Scientist: The target is DNA polymerase III subunit chi from Betaproteobacteria: MTEVAFHFNAPDKVEYACRLLRKAYAKGSALFVLAEPGTAQRVELALWTLAPDAFIPHCLSGAPAHVTARTPIQIGSELPAQPHAGMLVNLQREWVAGWQQFEKVFEIVTLDDLERQSARDRLRRYRAEGVDPVWHEIKSS

The starting antibody Fv, numbered sequentially along each chain, is: VH: EVQLLESGGGLVQPGGSLRLSCAASGLTVSDYLMTWVRQAPGKGLEWVSGIYPSSGYTYYADSVKGRFTISRDNSKNTLYLQMNSLRAEDTAVYYCAKGESYPYSLDYWGQGTLVTVSS VL: DIQMTQSPSSLSASVGDRVTITCRSSQGIGRNLAWYQQKPEKAPQSLIYAANKLQSGVPSRFSGSGSGTDFTLTISNLQPEDFATYYCQQSDFDGSTFGGGTKVEIK

In silico complex, binder last:
């Protein structure tokens, strides 16, 4: 059964996503980052600029299949037909219809009122699906 | 030993303002979810407001939103509730409580301070 | 907002009895439910968190169960100090609600 965790009160969701990606990559995990196109580009840039001393292999979801199959971190605006990753990082406000494909889902929530409202709606939907999400307040670092 | 001591309650006319304080010892208020909970005479508990430890994000029950403001002064280790535009239905004992956001619990409570809103 | 309904609103019981208090939420809340005890003229005290986990110092005669929408607080072998009012509480990350309370009185 998919585990779901809400990480909430992020002051900057791109910076937090990078911290999460670094930790998960260090543990040998493969991840898919789901984000709107502008946010996806910001995550890609942040992986180069916010952690310049740590190489984290990643690609955009539009890359050739042989690249996406070998890359531990994939960033895109649509879920792949077959995820190679066991973990999803959701940076969008929308419900992720394919969430069950993953072993673990990270729902990232900022301080923005609209994002918090949509996150409460997603929390209710997970619970209606029989999942009991945990949540963590994001610490500033 | 943890202690939470509320103060600042009293009699106030409708439309008036009052500031409640909760002085903490044995804990650092910025490390925990701090909340205000009230209880009208002879009635049940009503959650009023909370402030998150790390972010300082504040949130409120609909019944008080726009009129009440939760805050903290970390240098004084004190939680506050600024109450404006008071109404008769705000009459209650106000408790300060310390807790965790997940799993949610309020595991230390003060003894409360009475606020009476009457003409 | 999520509404929490407690039943019964009051009950009478004798020392040694087993009593059961229920709490129902208007929506699923997983297991993120807490129980509190309040004696007259006193502040509430935490009993149970995460639906079934006893708070430090709480006697084992208190137990909680349930998940989703239906939750139960059970007091086995009721003691004189257990005559009090009991509240459930749920929270999400933007708000919280209490149940209306259940007063447990001496028969």
């Amino acid at each position: 059964m998919t585990e779901v965790a809400f990480h909430f009160n992020a002051p900057d969701k791109v910076e937090y996503a990078c911290r999460l990606l670094r930790k998960a990559y260090a543990k040998g995990s493969a991840l898919f980052v789901l984000a709107e196109p502008g946010t996806a580009q910001r995550v890609e840039l942040a992986l180069w600029t916010l952690a310049p001393d740590a190489f984290i292999p990643h690609c955009l979801s539009g890359a050739p299949a042989h690249v996406t199959a070998r890359t531990p971190i994939q960033i895109g605006s649509e879920l792949p037909a077959q995820p190679h990753a066991g973990m999803l990082v959701n940076l969008q406000r929308e419900w992720v219809a394919g969430w069950q494909q993953f072993e673990k889902v990270f729902e990232i929530v900022t301080l923005d009122d609209l994002e918090r409202q949509s996150a409460r709606d997603r929390l209710r939907r997970y619970r209606a699906e029989g999942v009991d999400p945990v949540w963590h307040e994001i610490k500033s670092s | 030993e943890v202690q939470l001591l509320e103060s600042g309650g009293g009699l106030v006319q409708p439309g008036g303002s009052l500031r409640l304080s909760c002085a903490a010892s044995g804990l650092t208020v910025s490390d925990y979810l701090m909340t205000w909970v009230r209880q009208a005479p002879g009635k049940g508990l009503e959650w009023v407001s909370g402030i998150y430890p790390s972010s300082g994000y504040t949130y409120y029950a609909d019944s008080v939103k726009g009129r009440f403001t939760i805050s903290r002064d970390n240098s004084k280790n004190t939680l506050y509730l600024q109450m404006n535009s008071l109404r008769a239905e705000d009459t209650a004992v106000y408790y300060c409580a310390k807790g965790e956001s997940y799993p949610y619990s309020l595991d230390y409570w003060g003894q409360g301070t009475l606020v009476t809103v009457s003409s | 907002d999520i509404q929490m309904t407690q039943s019964p609103s009051s009950l009478s019981a004798s020392v040694g009895d087993r009593v059961t208090i229920t709490c129902r939420s208007s929506q699923g809340i997983g297991r993120n439910l807490a129980w509190y005890q309040q004696k007259p003229e006193k502040a509430p005290q935490s009993l149970i968190y995460a639906a079934n986990k006893l708070q430090s110092g709480v006697p084992s005669r208190f137990s909680g169960s349930g998940s989703g929408t239906d939750f139960t607080l059970t007091i086995s072998n009721l003691q004189p100090e257990d005559f009090a009012t009991y509240y459930c509480q749920q929270s999400d990350f933007d708000g919280s609600t209490f149940g209306g309370g259940t007063k447990v009185e001496i028969k």

Colleague: The structures and binding outcomes are all computer predictions, not measurements.

Scientist: The first step is VL G28S+N32S. VL Gly28 grazes target Arg127, and VL Asn32 rests against target Trp135. How would this version's affinity compare with the start?

Colleague: It is predicted to be higher, so this becomes the template, the design that further mutations build on. VL Ser28 hydrogen-bonds to the backbone of target Arg127, and VL Ser32 also bonds to that arginine, while VL Ile29 loses its bond there. Small hydroxyl side chains seem to suit this patch, though neither can take the credit alone.

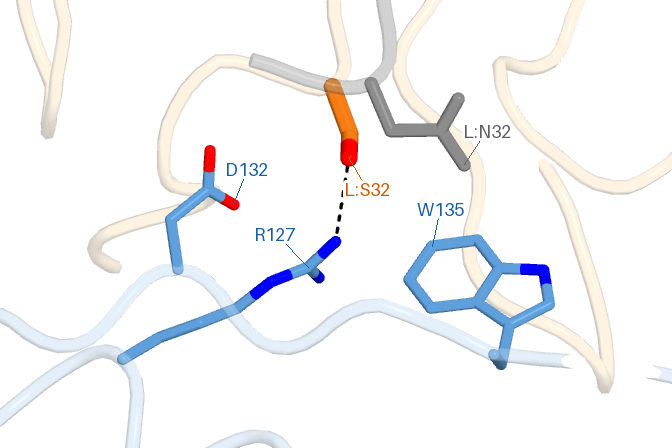
VL N32S beside target Arg127, Asp132 and Trp135, with the old side chain gray, the new one orange and target residues blue. Dashes in these pictures mark polar contacts in a single prediction; a bond that most other predictions lack is treated as absent in the text.

Scientist: VH Ser101 bonds through its backbone to target Trp135, and VL Ser28 holds target Arg127. Does VH S101A + VL S28R impair binding?

Colleague: Yes, predicted binding is impaired, and the template stays. Both hydrogen bonds survive and VL Arg28 also reaches target Ala128, so the contacts don't explain the loss. Placing a positive charge beside Arg127 may be costly.

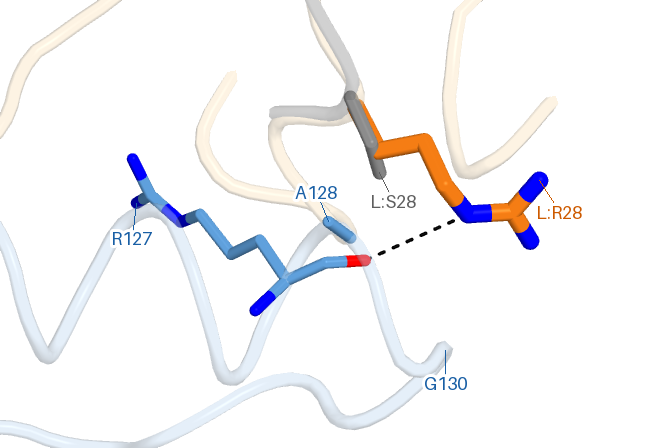
VL S28R beside target Arg127, Ala128 and Gly130.

Scientist: VL Arg31 makes a salt bridge and a backbone hydrogen bond to target Asp132, while VL Ser91 skims target Arg127 and Trp135. Does VL R31Y+S91Q raise binding?

Colleague: It doesn't; it lowers predicted binding sharply. VL Tyr31 merely leans on Asp132, VL Gln91 hardly reaches Trp135, and VL Ser28 loses its bond to Arg127. Giving up the charge pair probably contributes.

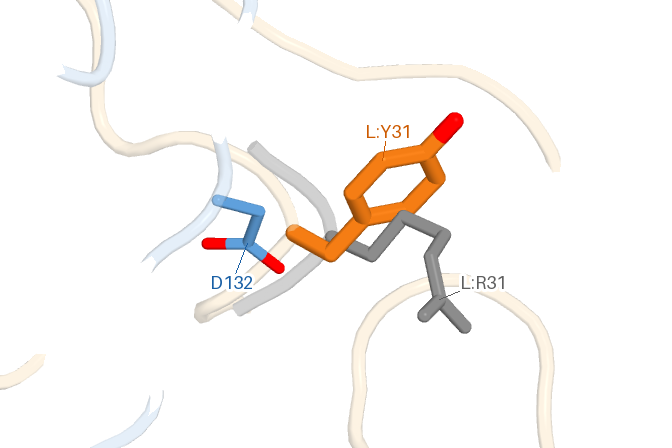
VL R31Y beside target Asp132.

Scientist: VH Tyr52 lies against target Phe8 and Glu137, and VL Asp92 against target Leu123. What is the impact of VH Y52V + VL D92E?

Colleague: Strongly negative, by prediction, with no reliable bound arrangement to inspect. Valine may be too short to replace the ring, but the longer glutamate could also interfere.

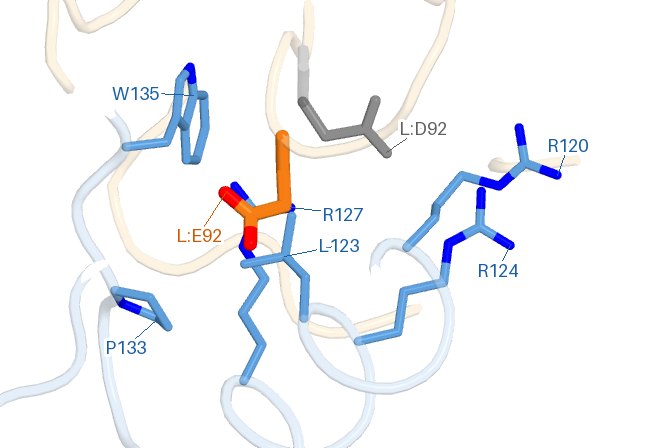
VL D92E, laid onto the template's pose, near target Arg120, Leu123, Arg124 and Arg127.

Scientist: VH Y52N+S54N changes that same tyrosine along with VH Ser54, whose backbone bonds to target Glu137. Is this a weaker or stronger partner?

Colleague: Far weaker, the prediction suggests, and its placement on the target is uncertain. A small polar amide plausibly cannot cover target Phe8 as an aromatic ring does.

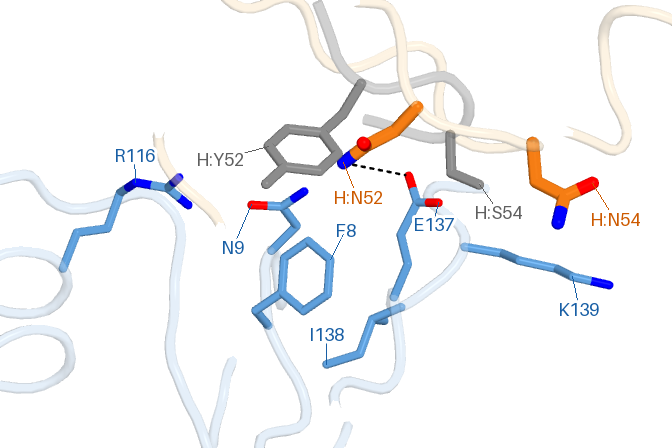
VH Y52N+S54N near target Phe8, Asn9, Glu137 and Lys139.

Scientist: VL Ile29 only brushes target Arg127 and Asp132, as VL Ser91 does Arg127 and Trp135. Does VL I29V+S91W bind more tightly or more loosely than the template?

Colleague: More tightly, as modelled, and it becomes the template. VL Trp91 settles against target Trp135 and bonds through its backbone to Arg127, while VL Val29 remains peripheral. VL Asp92 gains a salt bridge to target Arg124, although VH Ser101 and VL Phe93 lose backbone bonds to target Trp135 and Arg116, respectively. The large indole may fill space that serine leaves empty.

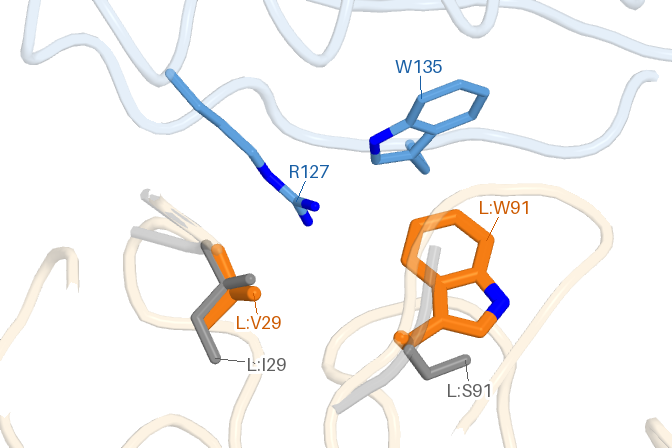
VL I29V+S91W beside target Arg127 and Trp135.

Scientist: Imagine VH S54G + VL F93Y. VH Ser54 touches target Glu137 and Lys139, and VL Phe93 sits among target Phe8, Arg116, Arg120 and Trp135. How would affinity compare?

Colleague: Predicted affinity is much lower, and no dependable complex emerges. The added hydroxyl may be hard to bury in that pocket, or glycine may loosen CDR-H2.

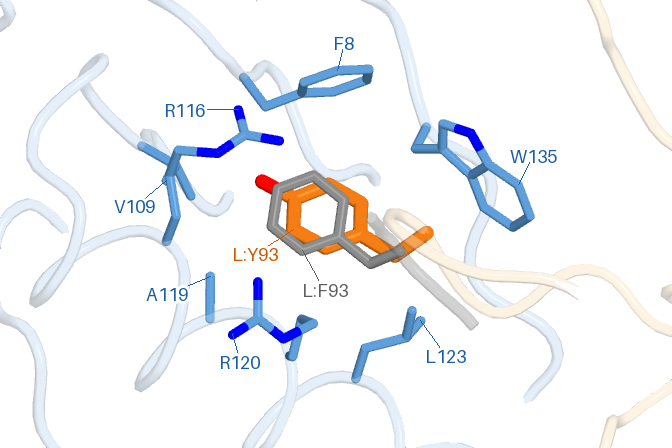
VL F93Y among target Phe8, Arg116, Arg120 and Trp135.

Scientist: VH Tyr52 covers target Phe8 and, with VH Pro53, presses on target Glu137. Does VH Y52R+P53L impair binding?

Colleague: Yes, severely in the prediction, which leaves the new contacts unresolved. Arginine might pair with Glu137 in principle, but losing both the aromatic ring and proline's rigidity probably costs more.

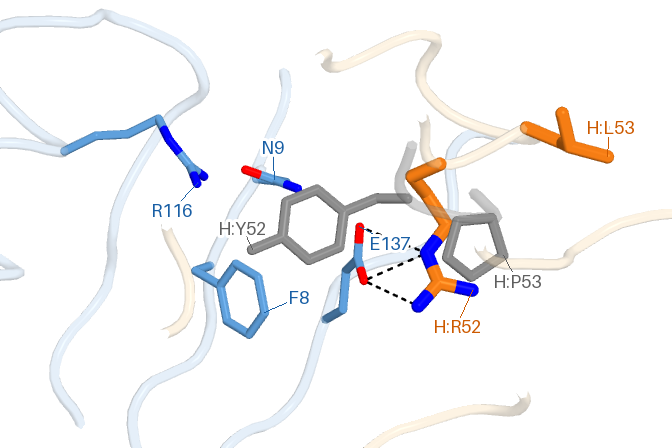
VH Y52R+P53L near target Phe8, Asn9, Arg116 and Glu137.

Scientist: VH S54E + VL F93L replaces the serine bonded to target Glu137 and the phenylalanine beside target Phe8 and Trp135. Does it raise binding?

Colleague: It doesn't; computed binding is about flat, so the template stays. VL Leu93 still touches target Phe8, Arg120 and Trp135. VH Glu54 meets target Lys139 and bonds to the backbone of target Ser140, while VH Ser55 lets go of target Asn9. Leucine seems an adequate hydrophobic substitute, though the mutations could be offsetting each other.

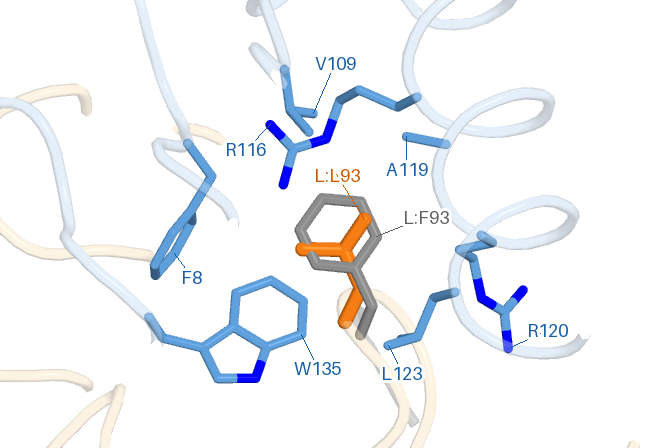
VL F93L among target Phe8, Arg120, Leu123 and Trp135.

Scientist: VH Tyr57 rests on target Leu111 and hydrogen-bonds to target Asp113 and Arg116. What is the impact of changing it and the pocket phenylalanine, in VH Y57H + VL F93H?

Colleague: Very negative, the prediction indicates, with no trustworthy binding geometry. Histidine is smaller and more polar, so it may both fall short of Asp113 and fit the pocket poorly.

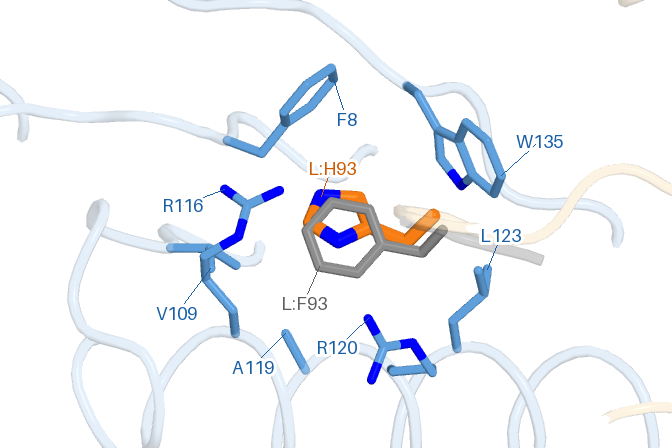
VL F93H among target Phe8, Val109, Arg116 and Trp135.

Scientist: VH Ser101 now just grazes target Phe8, and VL Asp94 forms a salt bridge with target Arg116. Is VH S101H + VL D94I a weaker or stronger partner?

Colleague: Much weaker, as computed. VH His101 finds no stable contact. VL Ile94 lies against target Arg116, Gln117 and Arg120 but cannot pair with a charge, which suggests that packing alone is a poor substitute here.

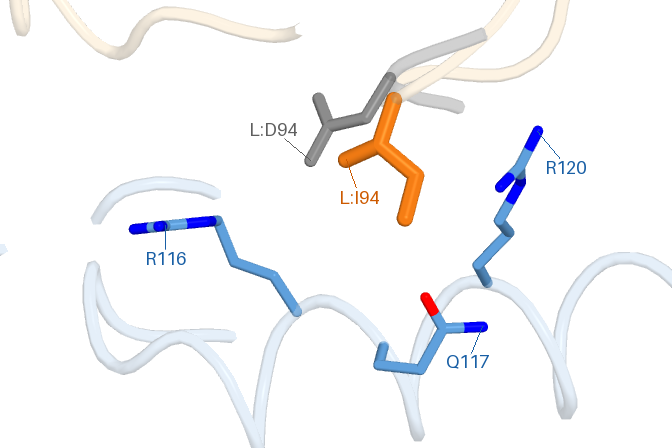
VL D94I beside target Arg116, Gln117 and Arg120.

Scientist: VH Y52G + VL F93I removes rings that both touch target Phe8. Is binding tighter or looser?

Colleague: It is expected to be far looser, with no well-defined complex. Glycine leaves nothing to cover Phe8, and isoleucine, branching close to the backbone, may fit the pocket less well than leucine.

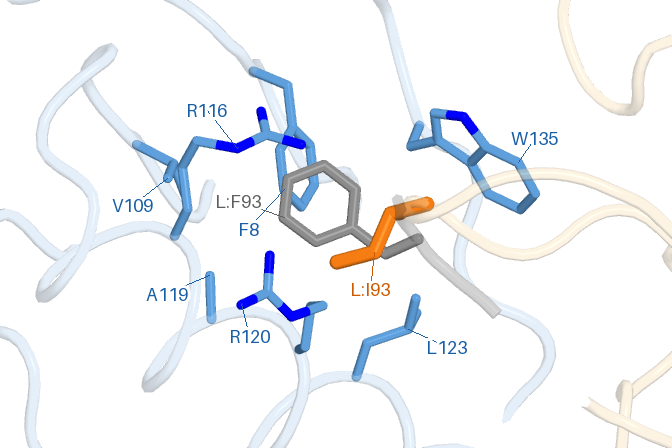
VL F93I among target Phe8, Ala119, Leu123 and Trp135.

Scientist: Consider VH S55T + VL F93W. VH Ser55 hydrogen-bonds to target Asn9 and Glu137, and VL Phe93 fills its pocket with a backbone bond to target Arg120. How would affinity compare?

Colleague: Modelled affinity is far lower. VH Thr55 keeps its bonds and VL Trp93 reaches target Phe6, Ala119 and Leu123, but the backbone bond to Arg120 goes, as does that of VL Trp91 to target Arg127. The bulkier ring may displace CDR-L3.

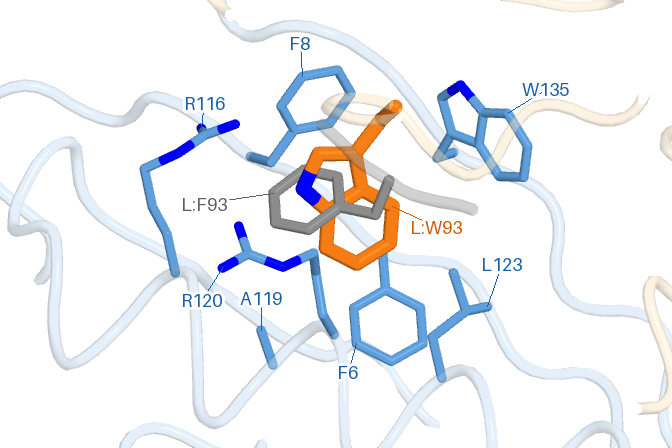
VL F93W among target Phe6, Phe8, Ala119, Leu123 and Trp135.

Scientist: VH Ser54 contacts target Glu137 and Lys139, while VH Tyr57 spans target Leu111, Asp113 and Arg116. Does VH S54Y+Y57Q impair binding?

Colleague: Yes, predicted binding falls steeply. VH Tyr54 preserves the serine's contacts, but VH Gln57 only rests against Arg116. Losing the hydrogen bonds and the Leu111 contact of VH Tyr57 is the likelier cause.

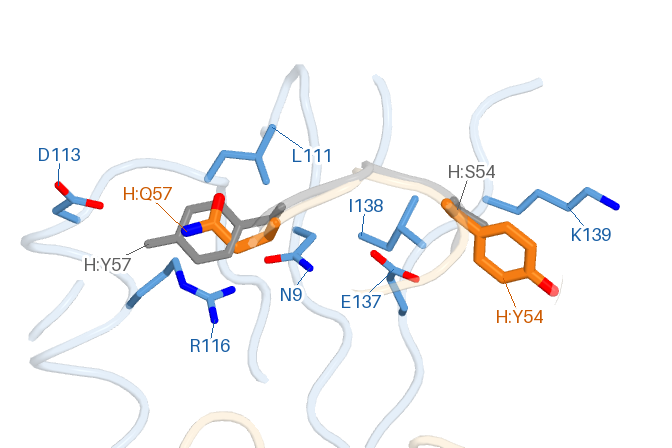
VH S54Y+Y57Q near target Leu111, Asp113, Arg116, Glu137 and Lys139.

Scientist: VH Gly99 has no lasting target contact, and VL Gly30 lightly brushes target Arg127 and Asp132. Does VH G99S + VL G30S raise binding?

Colleague: It does in the prediction, and this becomes the template. VL Ser30 hydrogen-bonds to both residues, although VL Arg31 loses its backbone bond to Asp132 and VL Ser32 its bond to Arg127. That new bridge probably helps. VH Ser99 stays off the target, but could act indirectly.

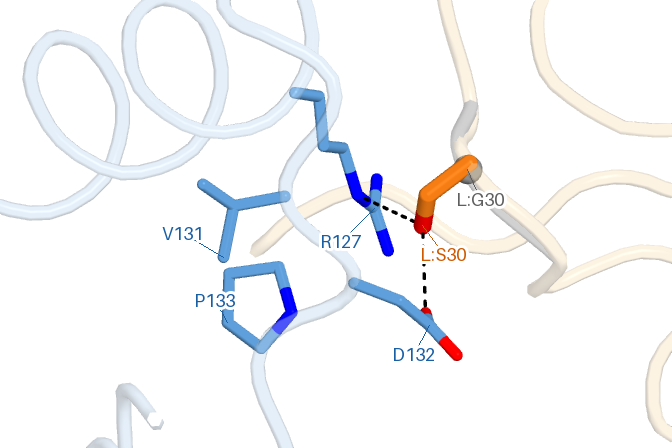
VL G30S beside target Arg127, Val131, Asp132 and Pro133.

Scientist: VH Ser54 and VH Ser55 both bond to target Glu137, the latter also to target Asn9. What is the impact of VH S54R+S55W?

Colleague: Heavily negative, as predicted, and the antibody has no clear placement. Such large side chains may crowd a turn that lies close against the target.

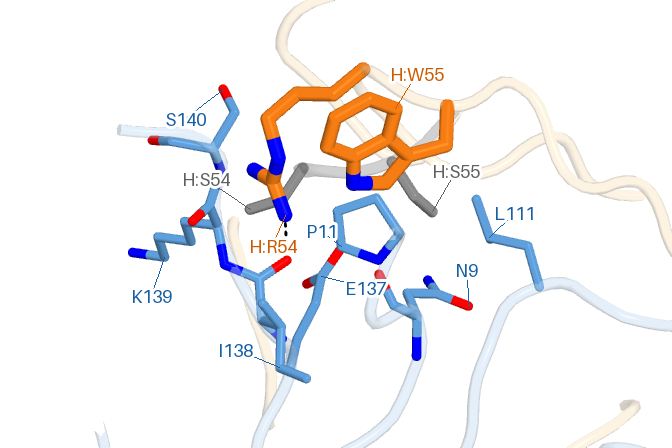
VH S54R+S55W near target Asn9, Leu111, Glu137 and Lys139.

Scientist: VL Val29 scarcely meets target Arg127, while the backbone of VL Trp91 bonds to it. Is VL V29E+W91Y a weaker or stronger partner?

Colleague: Far weaker, by prediction. VL Glu29 gains a salt bridge to Arg127 and VL Tyr91 touches target Trp135, but that backbone bond disappears and VL Asp92 no longer packs against target Arg120. A shift in CDR-L3 may outweigh the new charge pair, though the contacts hardly explain so large a drop.

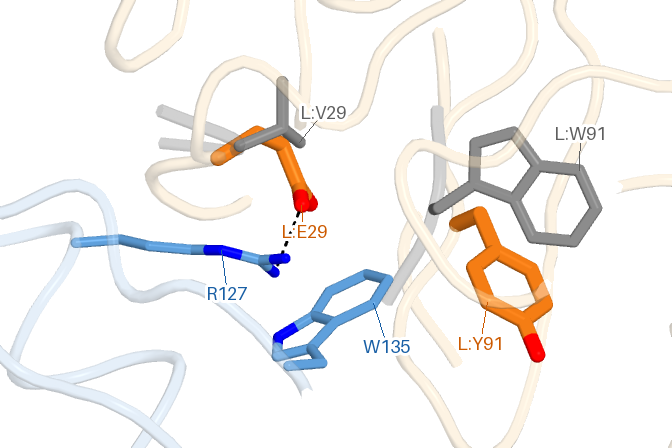
VL V29E+W91Y beside target Arg127 and Trp135.

Scientist: Which design is best overall?

Colleague: The template carrying VH G99S and VL G28S+I29V+G30S+N32S+S91W, predicted to bind far better than the start: VH: EVQLLESGGGLVQPGGSLRLSCAASGLTVSDYLMTWVRQAPGKGLEWVSGIYPSSGYTYYADSVKGRFTISRDNSKNTLYLQMNSLRAEDTAVYYCAKSESYPYSLDYWGQGTLVTVSS VL: DIQMTQSPSSLSASVGDRVTITCRSSQSVSRSLAWYQQKPEKAPQSLIYAANKLQSGVPSRFSGSGSGTDFTLTISNLQPEDFATYYCQQWDFDGSTFGGGTKVEIK

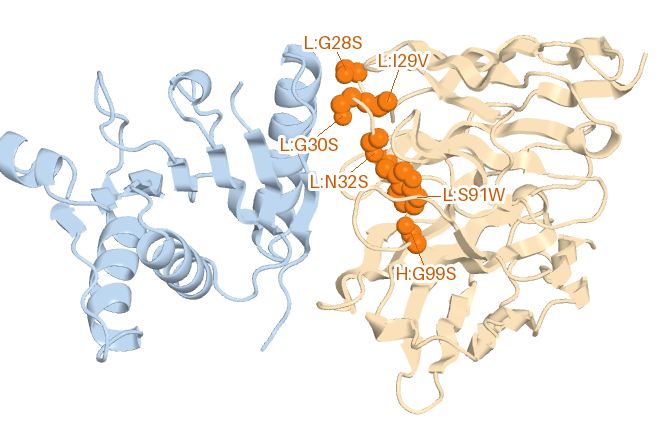
The whole final complex, with the target pale blue, the binder pale orange and side chains that differ from the start as orange spheres.

Scientist: What does this target want from a binder?

Colleague: The predictions favor aromatic rings at VH Tyr52, over target Phe8 and Glu137, and at VH Tyr57, by target Leu111 and Asp113. Between them they favor a small hydrogen-bonding residue like VH Ser55, while VH position 54 appears to accept glutamate too. VH Tyr102 covers target Val134 and Trp135, though no step tests it.

In VL, they favor serines around target Arg127, tryptophan at 91, and a hydrophobic phenylalanine or perhaps leucine at 93. They also favor matched charges, with VL Arg31 facing target Asp132, VL Asp92 facing target Arg120 and Arg124, and VL Asp94 facing target Arg116.

They disfavor removing the CDR-H2 tyrosines, crowding that turn, trading salt bridges for packing, or putting polar or oversized side chains at VL 93. Since every step pairs mutations, each preference for a single position remains an inference.